Editing an antibody against a bacterial ATP-binding cassette domain-containing protein

The target sequence: RSAMVFQHHNLFPHLTVLQNVIEGPVHAHGVPKAEAVARAEALIARVGLTEKRDAYPSELSGGQQQRVGIVRALALQPDLLLFDEPTSAL

The starting antibody Fv: VH: QVHLVQSGAEVKKPGASVKVSCKASGYTFTIYFLHWVRQAPGQRLEWMGWILPEFNVVRYSQKFQDRVTITRDTSASTAYMELSSLRSEDTAVYYCALVGDDDDDQVFRIWGQGTMVTVSS VL: DIVMTQSPDSLAVSLGERATINCKSSQNLLNSGEGKNYLAWYQQKPGQPPKLLFYWASTRESGVPDRFSGSGSGTDFTLTISSLQAEDVAVYYCHQGYSNTLTFGGGTKVEIK

Computed backbone of the complex, before any changes:
Amino acid sequence: RSAMVFQHHNLFPHLTVLQNVIEGPVHAHGVPKAEAVARAEALIARVGLTEKRDAYPSELSGGQQQRVGIVRALALQPDLLLFDEPTSAL
Amino acid sequence: QVHLVQSGAEVKKPGASVKVSCKASGYTFTIYFLHWVRQAPGQRLEWMGWILPEFNVVRYSQKFQDRVTITRDTSASTAYMELSSLRSEDTAVYYCALVGDDDDDQVFRIWGQGTMVTVSS
Amino acid sequence: DIVMTQSPDSLAVSLGERATINCKSSQNLLNSGEGKNYLAWYQQKPGQPPKLLFYWASTRESGVPDRFSGSGSGTDFTLTISSLQAEDVAVYYCHQGYSNTLTFGGGTKVEIK
């Protein structure tokens, strides 16, 4: 049982999708910004939101906001990324 | 065409568990939320939870969170809903459902055929 | 959870007459940034899964007859069948997609008088 149980938290309305995802890694975990951006871009792509990278939450549907929230949560839990199933990535 | 095909009807005793499967086809299984919704006879629909298969991320409704487990097998494009500690009030049709195409309007456009679960002593 | 309240619980209407179904939510369903109400209507016939009729309160799903209309905003919503047909006998549910815990109304059974 390795599922992440998602708890909803509102996105920061004044931050873009990318900025929402990197906020925790950069400020809470001290990840260098370039590294945090690269990780965030990869996660954003995997949920189909590459074209929304620079969008603000008000420009997203509810489901797109939820996908960003999931990616933001995963970015704070890098150990879960190490156990990601390879076949689901492709 | 997008299809959700569920496992067959089940009869269970109180205290048992049931695991309903939902096999998906016609879309990229991993990147769309798959939801579970139930309906007791003559009653309203109740949302139970969803899974995002790509990352094995789930969300459960508060009502069911202590008894429901949603899983998936990505190689089989199949999701599962397991409900434990069954009671007679869990007698219902259980549906898997999708929001549908690329529009994320939070509505269920694609439904499985439903799985009747009967809980009786 | 957002409570969805439908009225009436059942409704008997003569063929060709108007049927009106009301749905009230305990919270505002309007996403002010998008200008859209996350309210949907479904039709359900015995032995079948629900069929989507309207989303965003008033946007008609493809294939839904013109006699159906959806209206309302915020917390108060209405589904109207302007001229009831025999095939419209069903239970109708409203549904909110605004919150992360999706909820449905109690349903309105529509019958021929």

Antibody residues are marked HC (heavy chain) or LC (light chain) and numbered sequentially along each chain; unmarked residues belong to the target. All structures and outcomes here are computed predictions, not measurements.

The site combines a nonpolar helical patch (Leu43, Val47, Ile70, Leu74), the charged Arg46 and Arg67, and loops around Met4 and Ser61. CDR-H2 initially supplies most of the contact, covering the patch and pairing its backbone with Met4 and Phe6.

What happens on changing LC glutamate 34 to isoleucine in CDR-L1? The modelled interaction stays about the same, and the starting design remains the running best. The glutamate only grazes Leu60 and Ser61, and isoleucine finds no lasting partner, so little seems to be at stake.

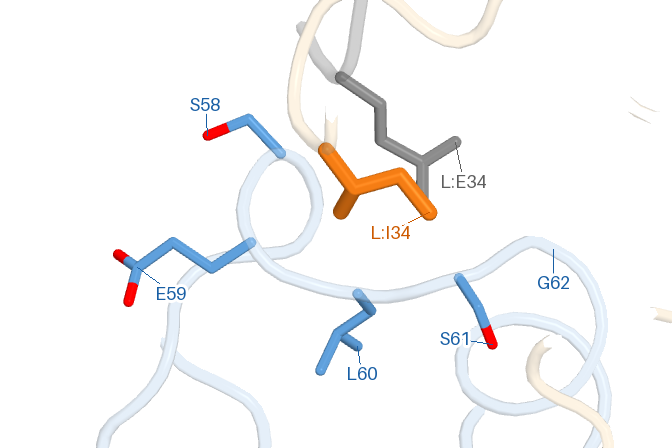
LC glutamate 34 to isoleucine near Ser58 to Gly62, with the old side chain gray, the new one orange and target residues blue. Each close-up shows one of several predicted models, with close polar atoms joined by dashes; only those that persist from model to model count as bonds in the text.

What about HC phenylalanine 55 to tryptophan in CDR-H2? Predicted strength is essentially unchanged, and the edit is not kept. The larger ring trades Leu43 for Ile70 and Leu81, while HC Ile31 loses its backbone hydrogen bond to Arg67. Gains and losses may cancel.

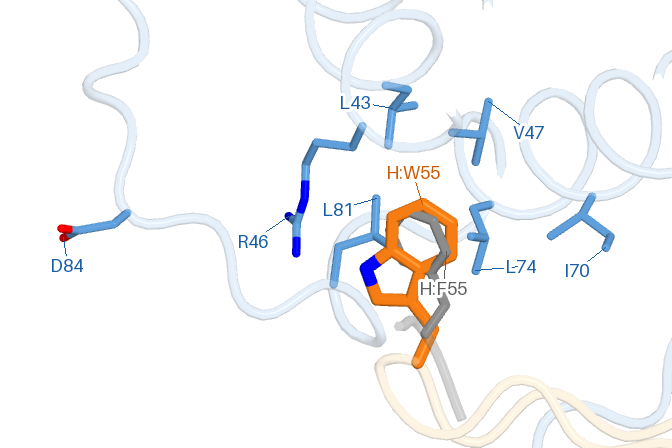
HC phenylalanine 55 to tryptophan among Leu43, Ile70, Leu74 and Leu81.

How does a mutant fare with HC aspartate 104 to phenylalanine and HC glutamine 106 to asparagine in CDR-H3, plus LC asparagine 31 to lysine in CDR-L1? The modelled interaction gets stronger, making this the running best. HC Phe104 rests against Ser61 as the aspartate did, and the other new residues have no stable contact. The antibody shifts, bringing HC Ile31 onto Val47 and HC Leu52 onto Arg67. That added packing may help, but no single edit can be credited.

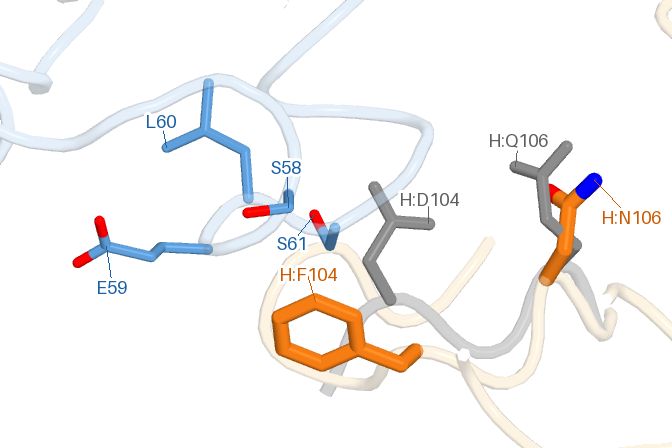
HC aspartate 104 to phenylalanine and HC glutamine 106 to asparagine near Ser58 to Ser61, with the old binder overlaid on the new pose.

What does HC phenylalanine 55 to tyrosine do? It makes the modelled interaction much weaker. The ring keeps its neighbours, reaches Leu81 and hydrogen bonds to the Leu43 backbone, but the antibody moves and the packing just gained by HC Ile31 and HC Leu52 disappears. Fitting a hydroxyl into this nonpolar patch may cost more than its bond returns.

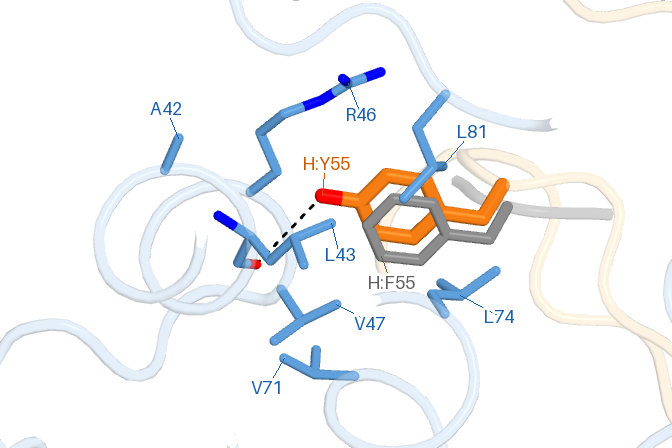
HC phenylalanine 55 to tyrosine beside Leu43, Arg46, Val47 and Leu74.

And HC valine 57 to asparagine, also in CDR-H2? The predicted interaction weakens sharply. Valine lies against Met4, Phe6 and Ile70, whereas asparagine loses Met4. A polar amide probably gives up water here without finding hydrogen bonds to replace it.

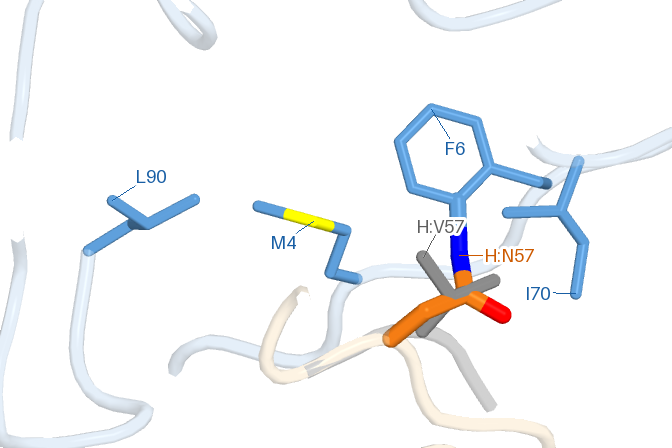
HC valine 57 to asparagine beside Met4, Phe6 and Ile70.

What follows from HC phenylalanine 33 to serine in CDR-H1 with HC valine 57 to threonine? This mutant's modelled interaction is far weaker. Serine gives up the ring's contacts with Gly63, Gln66, Arg67 and Ile70, and the binder repositions. Threonine, shaped like valine, retains the same partners. The missing ring is the likelier cause, though the edits are not separated.

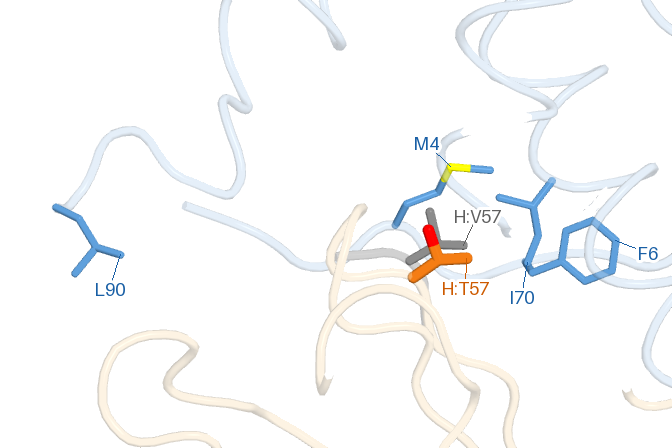
HC valine 57 to threonine near Met4, Phe6 and Ile70.

Does changing LC asparagine 100 to glutamine in CDR-L3 matter? Yes, the modelled interaction strengthens, and this mutant becomes the running best. Glutamine stays against His8 and adds a hydrogen bond to Gln66, plausibly because its extra methylene carries the amide farther.

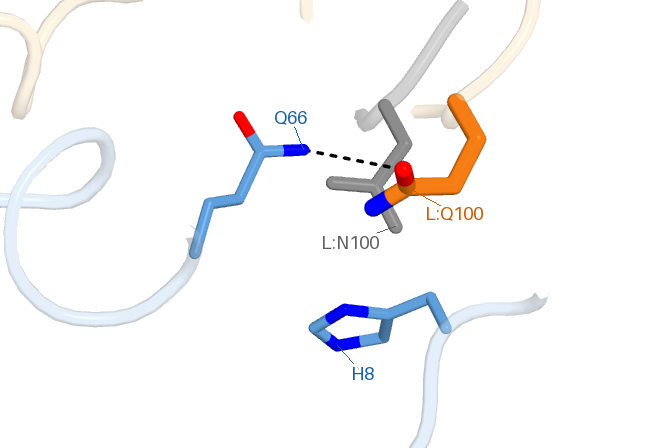
LC asparagine 100 to glutamine with His8 and Gln66.

What if HC valine 57 to alanine accompanies HC arginine 59 to threonine in CDR-H2? The computed interaction gets weaker. Alanine keeps Ile70 but loses Met4 and Phe6. Threonine hydrogen bonds to the backbone of Phe6, a residue the arginine only brushed, and HC Asp101 gains a salt bridge to Arg67. These polar gains apparently cannot repay the lost packing.

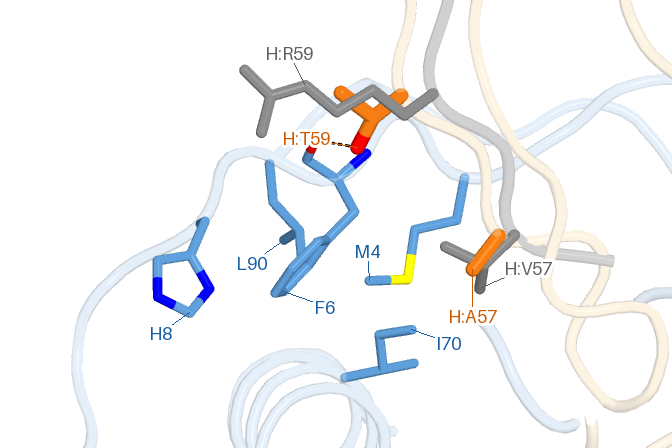
HC valine 57 to alanine and HC arginine 59 to threonine near Met4, Phe6, His8 and Ile70.

How about LC glutamine 100 to serine? A weaker interaction is predicted, so glutamine stays. Serine still meets His8 but drops the bond to Gln66, although HC Asp101 again pairs with Arg67. Like the earlier asparagine, serine seems too short to span the gap.

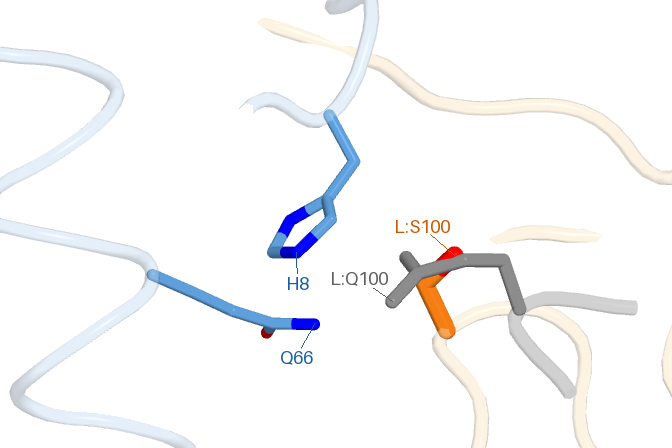
LC glutamine 100 to serine with His8 and Gln66.

What comes of HC isoleucine 31 to threonine and HC tyrosine 32 to phenylalanine in CDR-H1, with HC phenylalanine 55 to valine? The modelled interaction holds roughly level, and the running best stands. Threonine loses Val47, either ring at HC 32 merely skims Arg67, and valine keeps Arg46 and Leu74 but not Leu43 or Val47. As the binder resettles, HC Glu54 gains a backbone hydrogen bond with Arg46 and HC Val57 reaches Leu74, perhaps compensating.

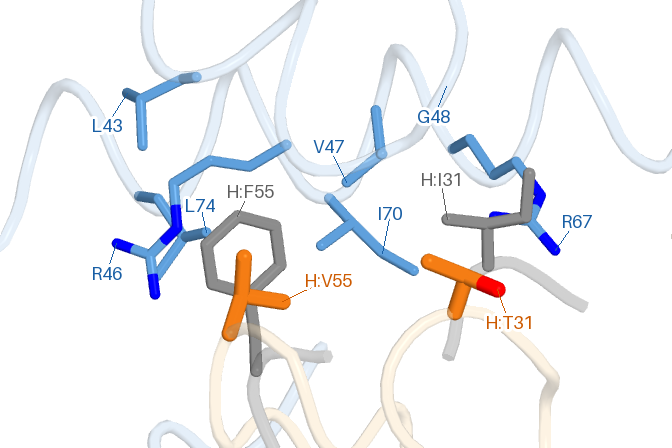
HC phenylalanine 55 to valine and HC isoleucine 31 to threonine around Arg46, Val47, Arg67 and Leu74.

What is the effect of HC valine 99 to leucine in CDR-H3 with LC glutamate 34 to serine? The modelled interaction grows stronger, and both edits join the running best. Neither position holds a steady contact with the target before or after, so the contacts do not explain the gain.

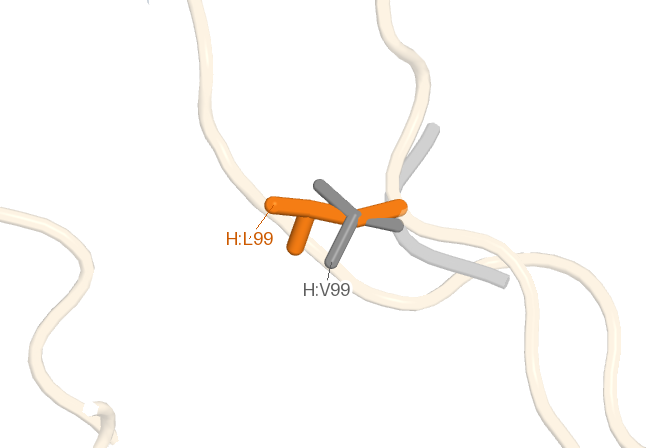
HC valine 99 to leucine, with no target residue near enough to draw.

Suppose a mutant combines HC isoleucine 31 to asparagine, HC asparagine 56 to aspartate and HC asparagine 106 to serine, one in each heavy-chain CDR? The predicted interaction becomes much weaker. HC Asn31 lets go of Val47, while HC Asp56 preserves the contact with Ala3 and the backbone bond to Met4. HC Ser106 gains a hydrogen bond to Ser61, but the binder shifts and HC Tyr32 and HC Leu52 leave Arg67. Lost packing may again outweigh new polar bonds.

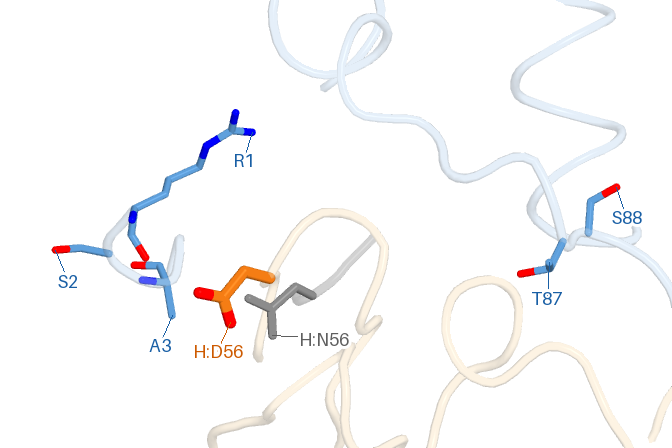
HC asparagine 56 to aspartate near Arg1, Ser2 and Ala3.

Where does HC glutamate 54 to histidine in CDR-H2 lead? To a far weaker modelled interaction. Glutamate lies along Arg46 and forms a salt bridge with it; histidine, usually neutral, hardly reaches it. The antibody moves, loosening CDR-H1 from Val47, Gly63 and Arg67, which suggests that the charge pair helps position the whole binder.

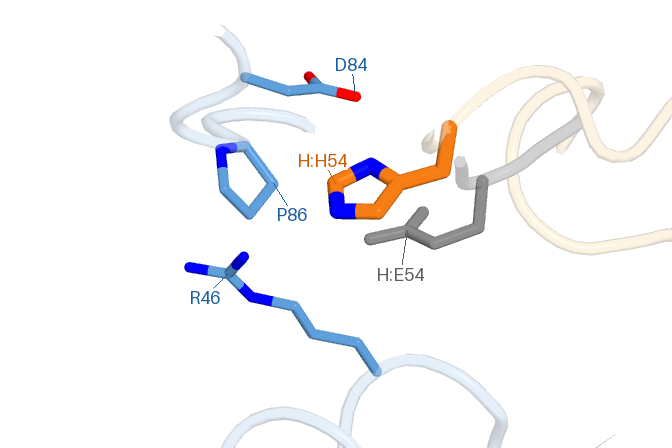
HC glutamate 54 to histidine near Arg46 and Asp84.

What about HC isoleucine 31 to lysine, HC tyrosine 32 to isoleucine and HC glutamate 54 to aspartate together? They weaken the computed interaction greatly. Aspartate keeps the salt bridge to Arg46 but not the packing, and isoleucine makes only glancing contact with Arg67, where tyrosine had rested. Lysine abandons Val47 and puts a positive charge near Arg46. Repulsion and looser packing could both contribute.

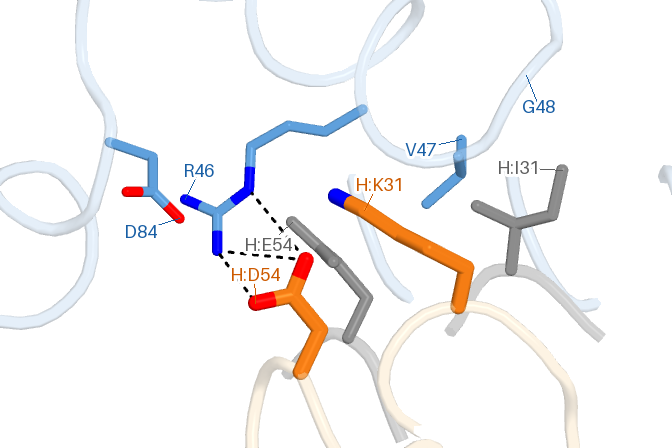
HC isoleucine 31 to lysine and HC glutamate 54 to aspartate beside Arg46 and Val47.

How does HC aspartate 102 to asparagine in CDR-H3 turn out? The modelled interaction is much weaker. In the running best, this aspartate hydrogen bonds to Gln64 and forms a salt bridge with Arg67. Asparagine holds neither, and neighbouring HC Asp101 loses its grip on Ser61 and Gly63. Since size hardly changes, charge is probably what matters.

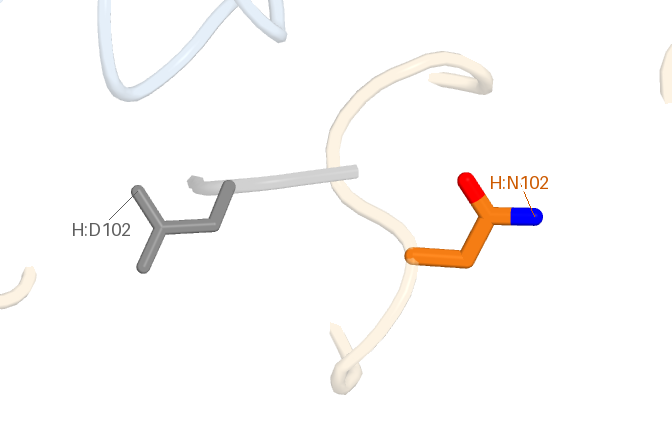
HC aspartate 102 to asparagine, with the old binder overlaid on the new pose and no target residue near enough to draw.

What results from HC phenylalanine 33 to serine with HC aspartate 101 to tryptophan in CDR-H3? Predicted strength falls steeply. Serine only brushes Arg67 in place of the ring's broad contact. Tryptophan settles against Gly48 in a shifted complex, giving up the aspartate's backbone-mediated bonds with Ser61, Gln64 and Arg67. Either loss could be responsible.

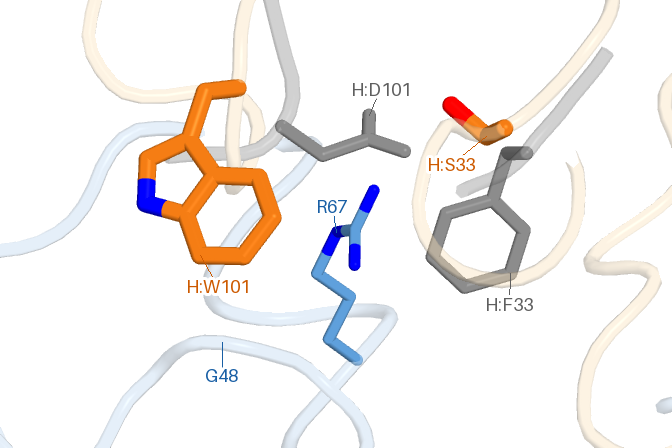
HC aspartate 101 to tryptophan and HC phenylalanine 33 to serine near Gly48 and Arg67, with the old binder overlaid on the new pose.

And HC phenylalanine 33 to isoleucine with HC phenylalanine 55 to tyrosine? The modelled interaction comes out far weaker. Isoleucine retains Gln66 and Arg67 but misses Gly63 and Ile70. Tyrosine again bonds to the Leu43 backbone, this time losing Leu81, and CDR-H3 loses hydrogen bonds to Gln64. Because tyrosine alone was already costly, the isoleucine's share is uncertain.

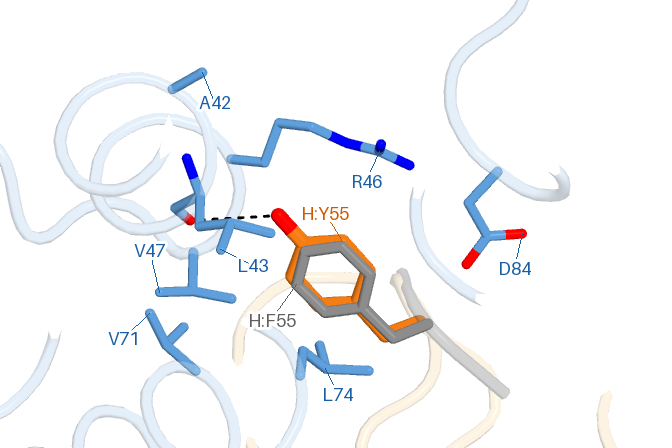
HC phenylalanine 55 to tyrosine among Leu43, Arg46, Val47 and Leu74.

What happens with HC phenylalanine 104 to aspartate, plus LC glycine 97 to aspartate and LC glutamine 100 to glutamate in CDR-L3? The computed interaction gets much weaker. HC Asp104 exchanges packing on Glu59, Leu60 and Ser61 for a salt bridge to Lys52 and a hydrogen bond to Gln64. LC Asp97, unlike glycine, bonds to Ser61, Gly62 and Gly63, and LC Glu100 adds hydrogen bonds to His8 and Gln66. Yet the binder moves, and CDR-H1 loses packing on Val47, Gly63 and Arg67. That loss, with the cost of stripping water from the new acids, may outweigh the added bonds.

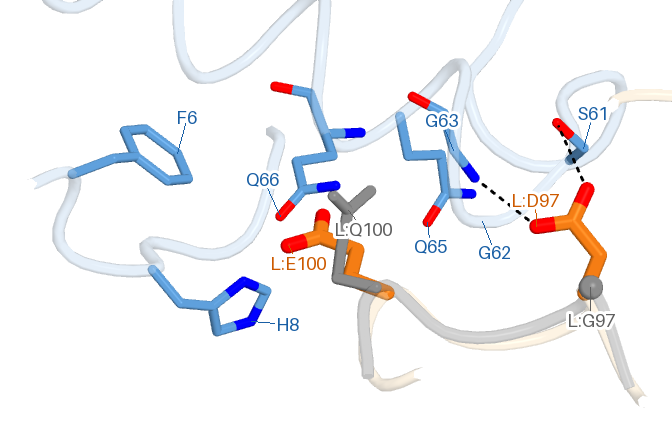
LC glutamine 100 to glutamate and LC glycine 97 to aspartate near His8, Ser61 and Gln66, with the old binder overlaid on the new pose.

The overall best design carries HC valine 99 to leucine, HC aspartate 104 to phenylalanine, HC glutamine 106 to asparagine, LC asparagine 31 to lysine, LC glutamate 34 to serine and LC asparagine 100 to glutamine. Its modelled interaction is far stronger than the starting design's, and its interface is predicted with confidence.

Its sequence: VH: QVHLVQSGAEVKKPGASVKVSCKASGYTFTIYFLHWVRQAPGQRLEWMGWILPEFNVVRYSQKFQDRVTITRDTSASTAYMELSSLRSEDTAVYYCALLGDDDFDNVFRIWGQGTMVTVSS VL: DIVMTQSPDSLAVSLGERATINCKSSQNLLKSGSGKNYLAWYQQKPGQPPKLLFYWASTRESGVPDRFSGSGSGTDFTLTISSLQAEDVAVYYCHQGYSQTLTFGGGTKVEIK

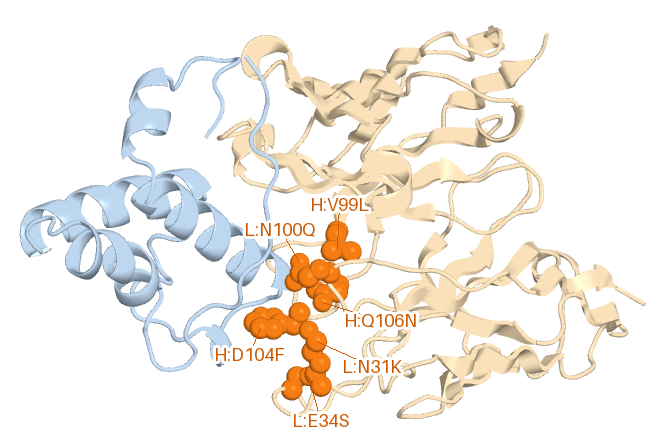
The whole final complex, with the target pale blue, the binder pale orange and side chains that differ from the start as orange spheres.

For this target, the predictions favor a nonpolar core flanked by well-placed acids. The core is HC Phe33 across Gly63, Gln66, Arg67 and Ile70, HC Val57 against Met4, Phe6 and Ile70, and a hydrophobic residue at HC 55, where size is flexible. HC Trp50, HC Leu52 and the backbone pairing of HC Asn56 and HC Val58 complete it, though none was edited alone. HC Glu54 meets Arg46, HC Asp102 meets Arg67, and HC Asp101 ties CDR-H3 to the stretch around Gln64. At the edges, the models prefer a long neutral amide at LC 100 and, less certainly, a ring at HC 104.

The predictions argue against tyrosine at HC 55, a smaller or polar residue at HC 57, serine at HC 33, a positive charge near Arg46 and removing the charge at HC 54 or HC 102. They also give little reward for new hydrogen bonds that come at the expense of existing packing.